# Side-chain recognition between a nanobody and a cupin domain

The target was the (S)-ureidoglycine aminohydrolase cupin domain-containing protein from Pseudomonadota.

Target sequence: MLPALLNQTAPELQPWGTPEDIGAETLEGPIAVAGLLVLGTPETAISAGYYSATRGRYRVVYPFHEHATVLEGRVTITATATGRSVTYGPGDSWVITRGEELIWSIETDIVRKFYFATTGDL

Starting nanobody, numbered sequentially along the chain: QVQLVESGGGLVQPGGSLRLSCVASGFTIRYYVMNWFRQAPGKEREFVAGVRHDGSTTYYADSVKGRFTVSRDDAKNTVYLQMNSLKPEDTGVYYCKRYYLGGPEGLWGQGTQVTVSS

Structure prediction before any mutation:
């Protein structure tokens, strides 16, 4: 059991650099990203962890299916294919599927999420 | 297992051409940014070329613009680097890299040696 509780002290996240360092594209920055895997590795089909990004905007294409819950801050995620835009705050969740292209607009100094991801077929 | 395997390196004279291949297994490259890097002896690994997941945009280091072309064939799960007008300064080990949205390390191939000399 790997809990992620709202309003709990988050684990220390590791600096991951910029959106470009994880395969995304900064649109308005600078943006610092950080994370911590608590299940799996980059080579496993299933993974879970924490992720944070600082204020700004970036474009990303998801190479995996993801369920995530926002723990802190606020992000607006826009699907580029449809223009649909949803704003997420603490306790809100999404499912993003592999191949979706999205714009993340981080509206607070930082946004932090807990996520579960799979590279497998649905 | 997830891996990248580069091939097509070799010894070539200045002005010659080579075509490198990077074949992926255990995952599909379709959803990933794929880049080429190179490393000369005693130097740090440097960016050479990259291609977006949909092939819409390619990027090149200034030192290779107009001479190198990166491409992808998602059906063959392969990224290519066409290298023309090769110079001795292009000598090095060429690596392909898959970026991973869940961390900065990414996945690297083992590399293929390119040697440009008379």
């Amino acid at each position: 059991m790997l809990p992620a509780l709202l309003n709990q002290t988050a684990p220390e996240l590791q600096p991951w650099g910029t959106p470009e360092d994880i395969g995304a594209e900064t649109l308005e920055g600078p943006i610092a990203v950080a994370g911590l895997l608590v299940l799996g590795t980059p080579e496993t089909a299933i993974s879970a962890g924490y992720y944070s990004a600082t204020r700004g905007r970036y474009r990303v294409v998801y190479p995996f299916h993801e369920h995530a819950t926002v723990l802190e801050g606020r992000v607006t995620i826009t699907a580029t294919a449809t223009g649909r835009s949803v704003t997420y705050g603490p306790g809100d969740s999404w499912v993003i599927t592999r191949g979706e292209e999205l714009i993340w607009s981080i509206e607070t100094d930082i946004v932090r999420k807990f996520y579960f991801a799979t590279t497998g077929d649905l | 297992q997830v891996q990248l395997v580069e091939s097509g390196g070799g010894l070539v004279q200045p002005g010659g051409s080579l075509r490198l291949s990077c074949v992926a297994s255990g995952f599909t490259i379709r959803y990933y940014v794929m880049n080429w890097f190179r490393q000369a002896p005693g130097k740090e690994r440097e960016f050479v070329a990259g291609v977006r997941h949909d092939g819409s945009t390619t990027y090149y280091a200034d030192s290779v613009k107009g001479r190198f072309t990166v491409s992808r064939d998602d059906a063959k799960n392969t990224v290519y680097l066409q290298m023309n007008s090769l110079k001795p300064e292009d000598t090095g080990v060429y690596y392909c890299k898959r970026y991973y949205l869940g961390g900065p390390e990414g996945l690297w191939g083992q590399g293929t040696q390119v040697t440009v000399s008379s």

All structures and binding effects described here were computed, and none was measured.

## 1. L101R and P104A

The binder bearing L101R and P104A was predicted to fall far short of the starting design, which served as the reference. In the binder's CDR3, L101 had rested against target I22, V60, Y62, P63 and F64, and P104 against target W16. The variant could not be placed reliably. Introducing a charge into the leucine's nonpolar surroundings was a plausible cause, although neither change was tested alone.

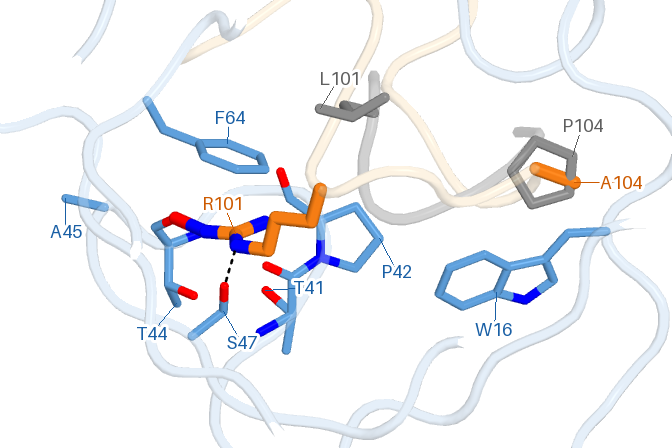
L101R and P104A near target W16, P42 and F64, with old side chains gray, new ones orange and target residues blue. Dashes in these pictures mark polar contacts in a single prediction; the description keeps to bonds found in a majority of the models.

## 2. Y100R and P104I

Against the reference, Y100R with P104I gave much weaker predicted binding. Binder Y100 had lain against target P42 and F64 and hydrogen-bonded to target S47. No dependable binding geometry emerged, so the cost of replacing that ring could not be separated from that of losing the proline beside target W16.

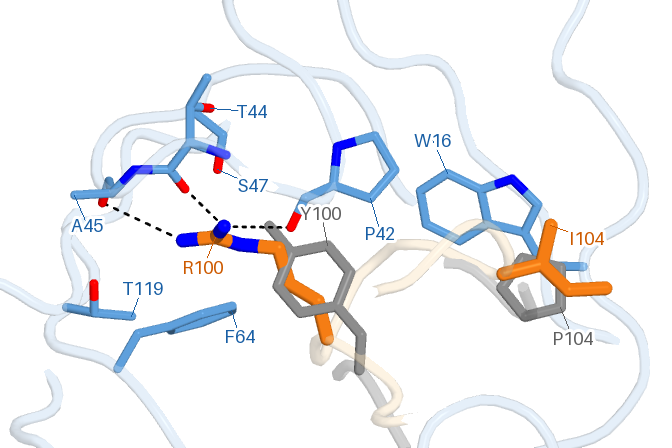
Y100R and P104I with target W16, P42, S47 and F64.

## 3. Y100S

When Y100S was introduced, predicted binding improved. The serine only grazed target I22 and P42, giving up the tyrosine's contacts with target F64 and S47. Those losses did not explain the gain, though the bulky ring may have crowded the loop. This variant became the reference.

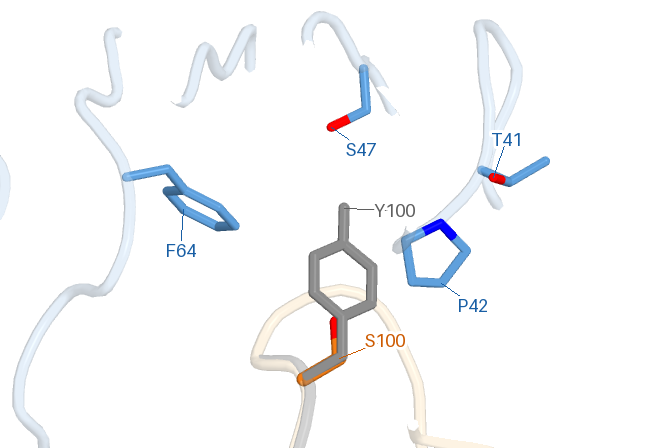
Y100S beside target P42, S47 and F64.

## 4. H53R and G102S

With H53R and G102S in place, the target was predicted to be engaged about as well as by the reference. Binder R53 met target V61, as the histidine had. Binder S102 settled against target L37 and P42, which the glycine had only brushed, and binder D54 no longer sat near the like charge of target E101. These adjustments brought no net advantage, and neither change was kept.

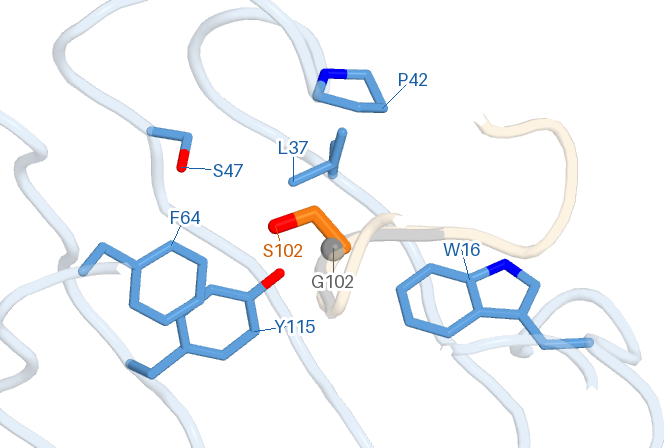
G102S among target W16, L37, P42 and Y115.

## 5. Y31Q and V33A

The binder bearing Y31Q and V33A underperformed the reference by a wide margin in the predictions. In CDR1, Y31 had covered target P63, R98 and G99, while V33 had made glancing contact with target G23. The variant's placement was uncertain, leaving open whether lost aromatic packing or reduced support from the valine mattered more.

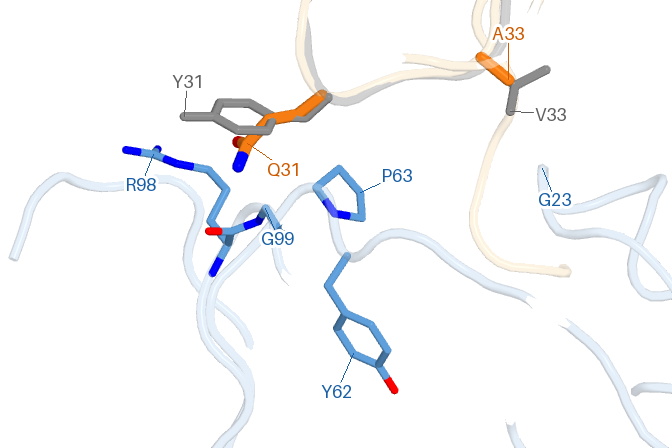
Y31Q and V33A overlaid on the earlier pose, near target G23, P63 and R98.

## 6. G103A

Compared with the reference, G103A was predicted to bind far more weakly. Binder G103 had skimmed target W16, D21, I22 and P42, and adding a methyl group left no convincing bound arrangement. The loop probably needed either glycine's small size or the backbone angles that it alone readily adopts.

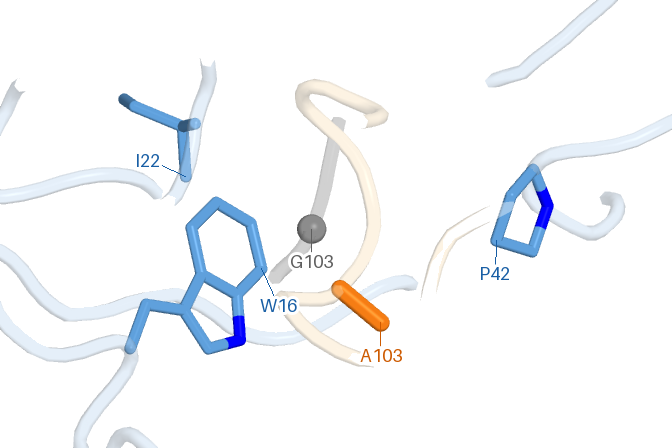
G103A near target W16, I22 and P42.

## 7. R30K and H53P

Introducing R30K and H53P strengthened computed binding. Binder position 30 made no lasting target contact in either form, and P53 retained the packing against target V61. Neighboring binder R52 lost its salt bridge to target E101 but also its close approach to the positive charge of target R59. Proline may have reshaped CDR2 favorably, although its effect was not isolated. Both changes entered the reference.

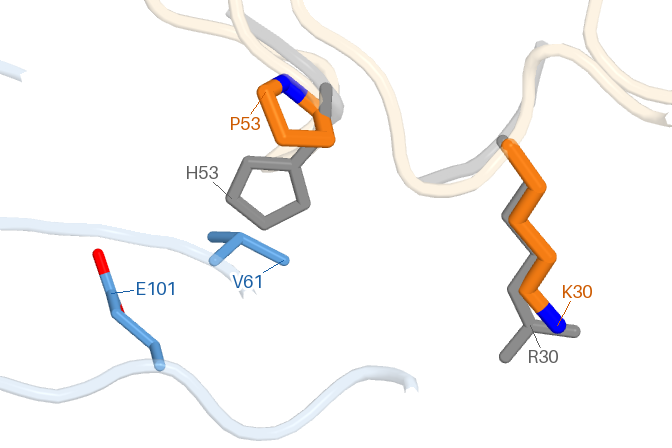
H53P and R30K, shown with target V61 and E101.

## 8. Y31R and G106Y

With Y31R and G106Y in place, modelled engagement was far poorer than with the reference. The pair removed the binder ring that lay on target P63, R98 and G99, and added a large one where binder G106 had just reached target E43. Without a reliable model of the complex, neither change could be singled out.

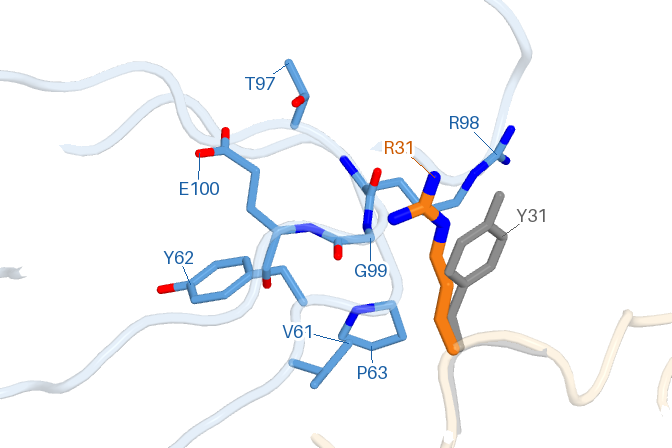
Y31R overlaid on the earlier pose, near target P63, R98 and G99.

## 9. R52V and G103R

The binder carrying R52V and G103R was predicted to perform far below the reference, and its position on the target was unresolved. Valine could not replace the salt bridge from binder R52 to target E25, and arginine occupied a CDR3 position that had not tolerated even alanine. Either might have sufficed to cause the loss.

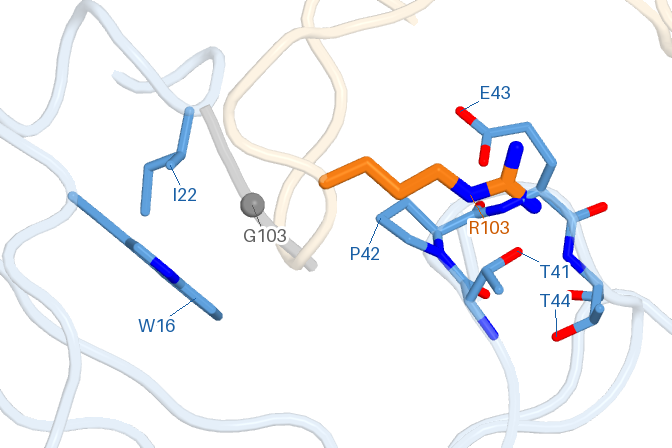
G103R overlaid on the earlier pose, near target W16, I22 and P42.

## 10. Y32F and R52E

Relative to the reference, Y32F with R52E gave far weaker computed binding. Binder Y32, which had leaned on target P63, lost its hydroxyl, and the binder charge facing target E25 was reversed. Repulsion between the glutamates was a reasonable inference, but there was no trustworthy structure to support it.

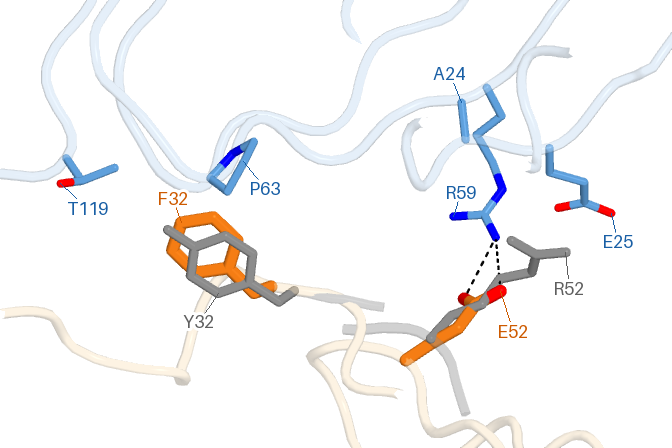
Y32F and R52E with target E25, R59 and P63.

## 11. I29L and G102R

Once I29L and G102R were introduced, predicted binding improved. Binder position 29 remained without a stable target contact. Where glycine had made only faint contacts, binder R102 hydrogen-bonded to target S47 and the backbone of target T41, P42 and T44, while lying against target P42 and F64. Binder R98 and L101 also gained hydrogen bonds to the target backbone, at P42 and I22 respectively.

Arginine's long stem and hydrogen-donating tip appeared to suit this partly nonpolar, partly polar site, although I29L may have contributed. The variant became the reference.

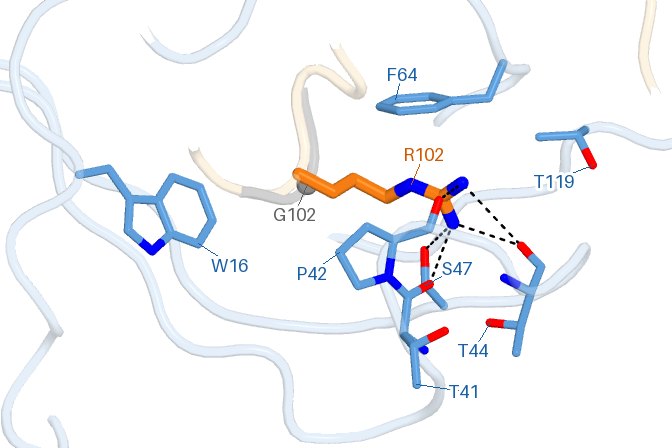
G102R among target T41, P42, T44, S47 and F64.

## 12. P53H and R102L

With P53H and R102L in place, the target was predicted to be held less well than by the reference. Binder H53 still met target V61. Binder L102 packed against target P42, F64 and Y115, but its side chain could form none of the arginine's hydrogen bonds. Their loss, the removal of proline, or both apparently outweighed a new salt bridge from binder R98 to target E43.

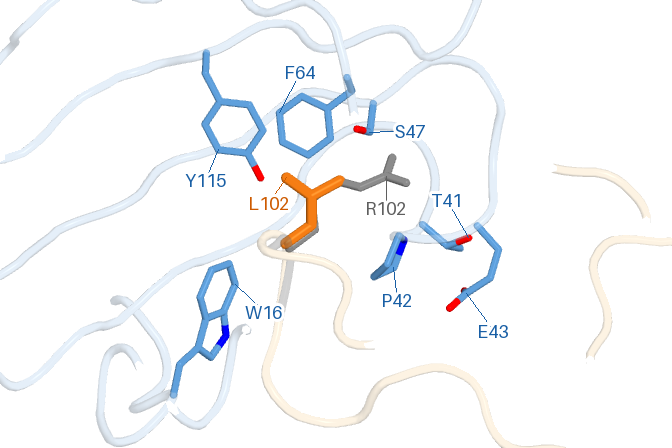
R102L beside target P42, F64 and Y115.

## 13. P104R

The binder bearing P104R greatly underperformed the reference in predicted binding. Arginine preserved the contact with target W16 and turned the packing against target D21 into a salt bridge, so the contacts did not account for the decline. Proline's restraint on the CDR3 backbone may have been worth more than an added charge pair.

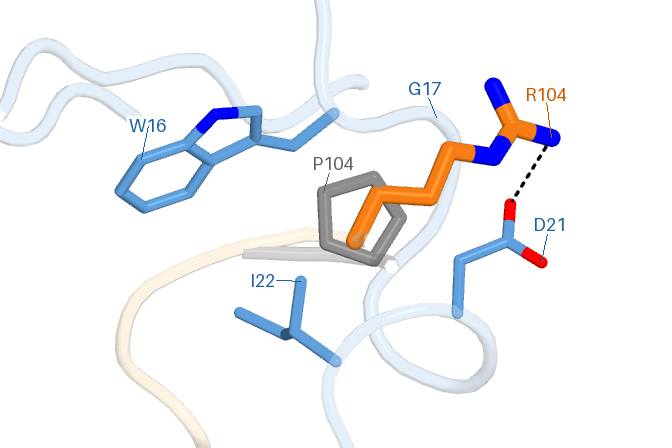
P104R next to target W16 and D21.

## 14. P53L

Set against the reference, P53L gave weaker modelled binding. Leucine still touched target V61, but CDR3 contacts shifted. Binder R102 lost its hydrogen bonds to the backbone of target P42 and T44, gaining a salt bridge to target E66 while approaching the like charge of target K113. Binder R98 exchanged its bond to target P42 for a salt bridge to target E43. Proline thus seemed to help set the binding geometry beyond its own contact.

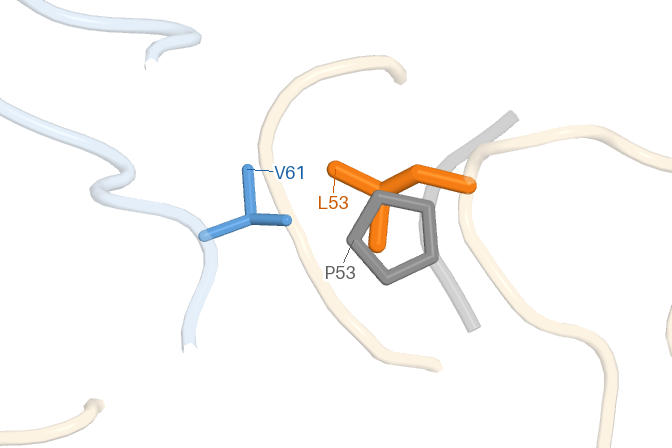
P53L against target V61.

## 15. Y31Q and Y99P

When Y31Q and Y99P were introduced, computed binding strengthened, and the variant became the reference. Binder Q31 only brushed target R98, while binder P99 kept the contacts with target I22 and G23 but not D21. Binder Y32 and V33 lost their packing, and binder R98 its hydrogen bond to target P42. In exchange, binder F47 met target E20, and binder R52 lay against target R59 and V61.

Contact appeared to shift from CDR1 toward CDR2 and the framework. Y31Q had accompanied a large loss in variant 5, so Y31 was dispensable in at least this setting.

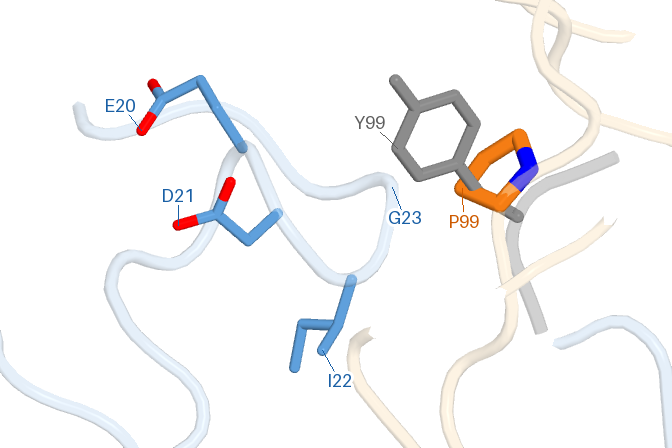
Y99P alongside target E20, D21, I22 and G23.

## 16. S100G and L101I

With S100G and L101I in place, predicted engagement fell far below that of the reference. Binder G100 lightly touched target D21, I22 and G23. Binder I101 retained target P63 and F64 but lost I22, V60 and Y62. Binder R52 and P53 also left target V61, and binder Y59 lost its hydrogen bond to target G23. New contacts with target E20, D21 and E101 did not compensate. Isoleucine's branching near the backbone may have fitted poorly, or glycine may have loosened the loop. Neither change was kept.

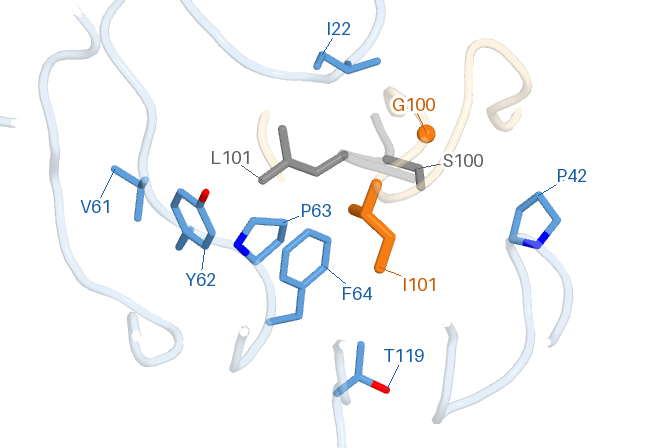
L101I and S100G near target I22, Y62, P63 and F64.

## The final design and the target's preferences

Variant 15 was the best overall and was predicted to bind far better than the start. It carried I29L, R30K, Y31Q, H53P, Y99P, Y100S and G102R.

Final sequence: QVQLVESGGGLVQPGGSLRLSCVASGFTLKQYVMNWFRQAPGKEREFVAGVRPDGSTTYYADSVKGRFTVSRDDAKNTVYLQMNSLKPEDTGVYYCKRPSLRGPEGLWGQGTQVTVSS

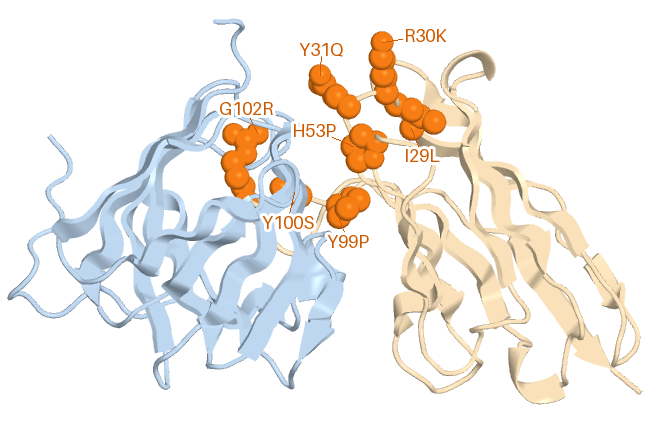
The final complex, with the target pale blue, the binder pale orange and side chains that differ from the start as orange spheres.

The predictions favored an interface centered on CDR3. Leucine at binder position 101 suited the nonpolar patch of target I22, V60, Y62, P63 and F64. Arginine at 102 supplied hydrogen bonds to target S47 and the backbone around target P42. Prolines at 99 and 104 met target I22 and W16 respectively, with serine preferred to tyrosine at 100 and glycine to alanine at 103. Binder K97 bonded to the backbone of target D21, and binder R98 paired with target E43.

Outside CDR3, the favored arrangement placed a positive charge at binder position 52, opposite target E25, and proline at 53, against target V61. The binder's aromatic F47 and Y59 added contacts along the target stretch from E20 to E25.

The predictions argued against enlarging binder G103, exchanging P104 for arginine or exchanging P53 for leucine. Replacing binder R52, L101 or R102 was also disfavored, although that evidence came only from paired changes. Overall, side chains likely to preserve loop shape appeared to be favored over those that merely added bulk or a salt bridge.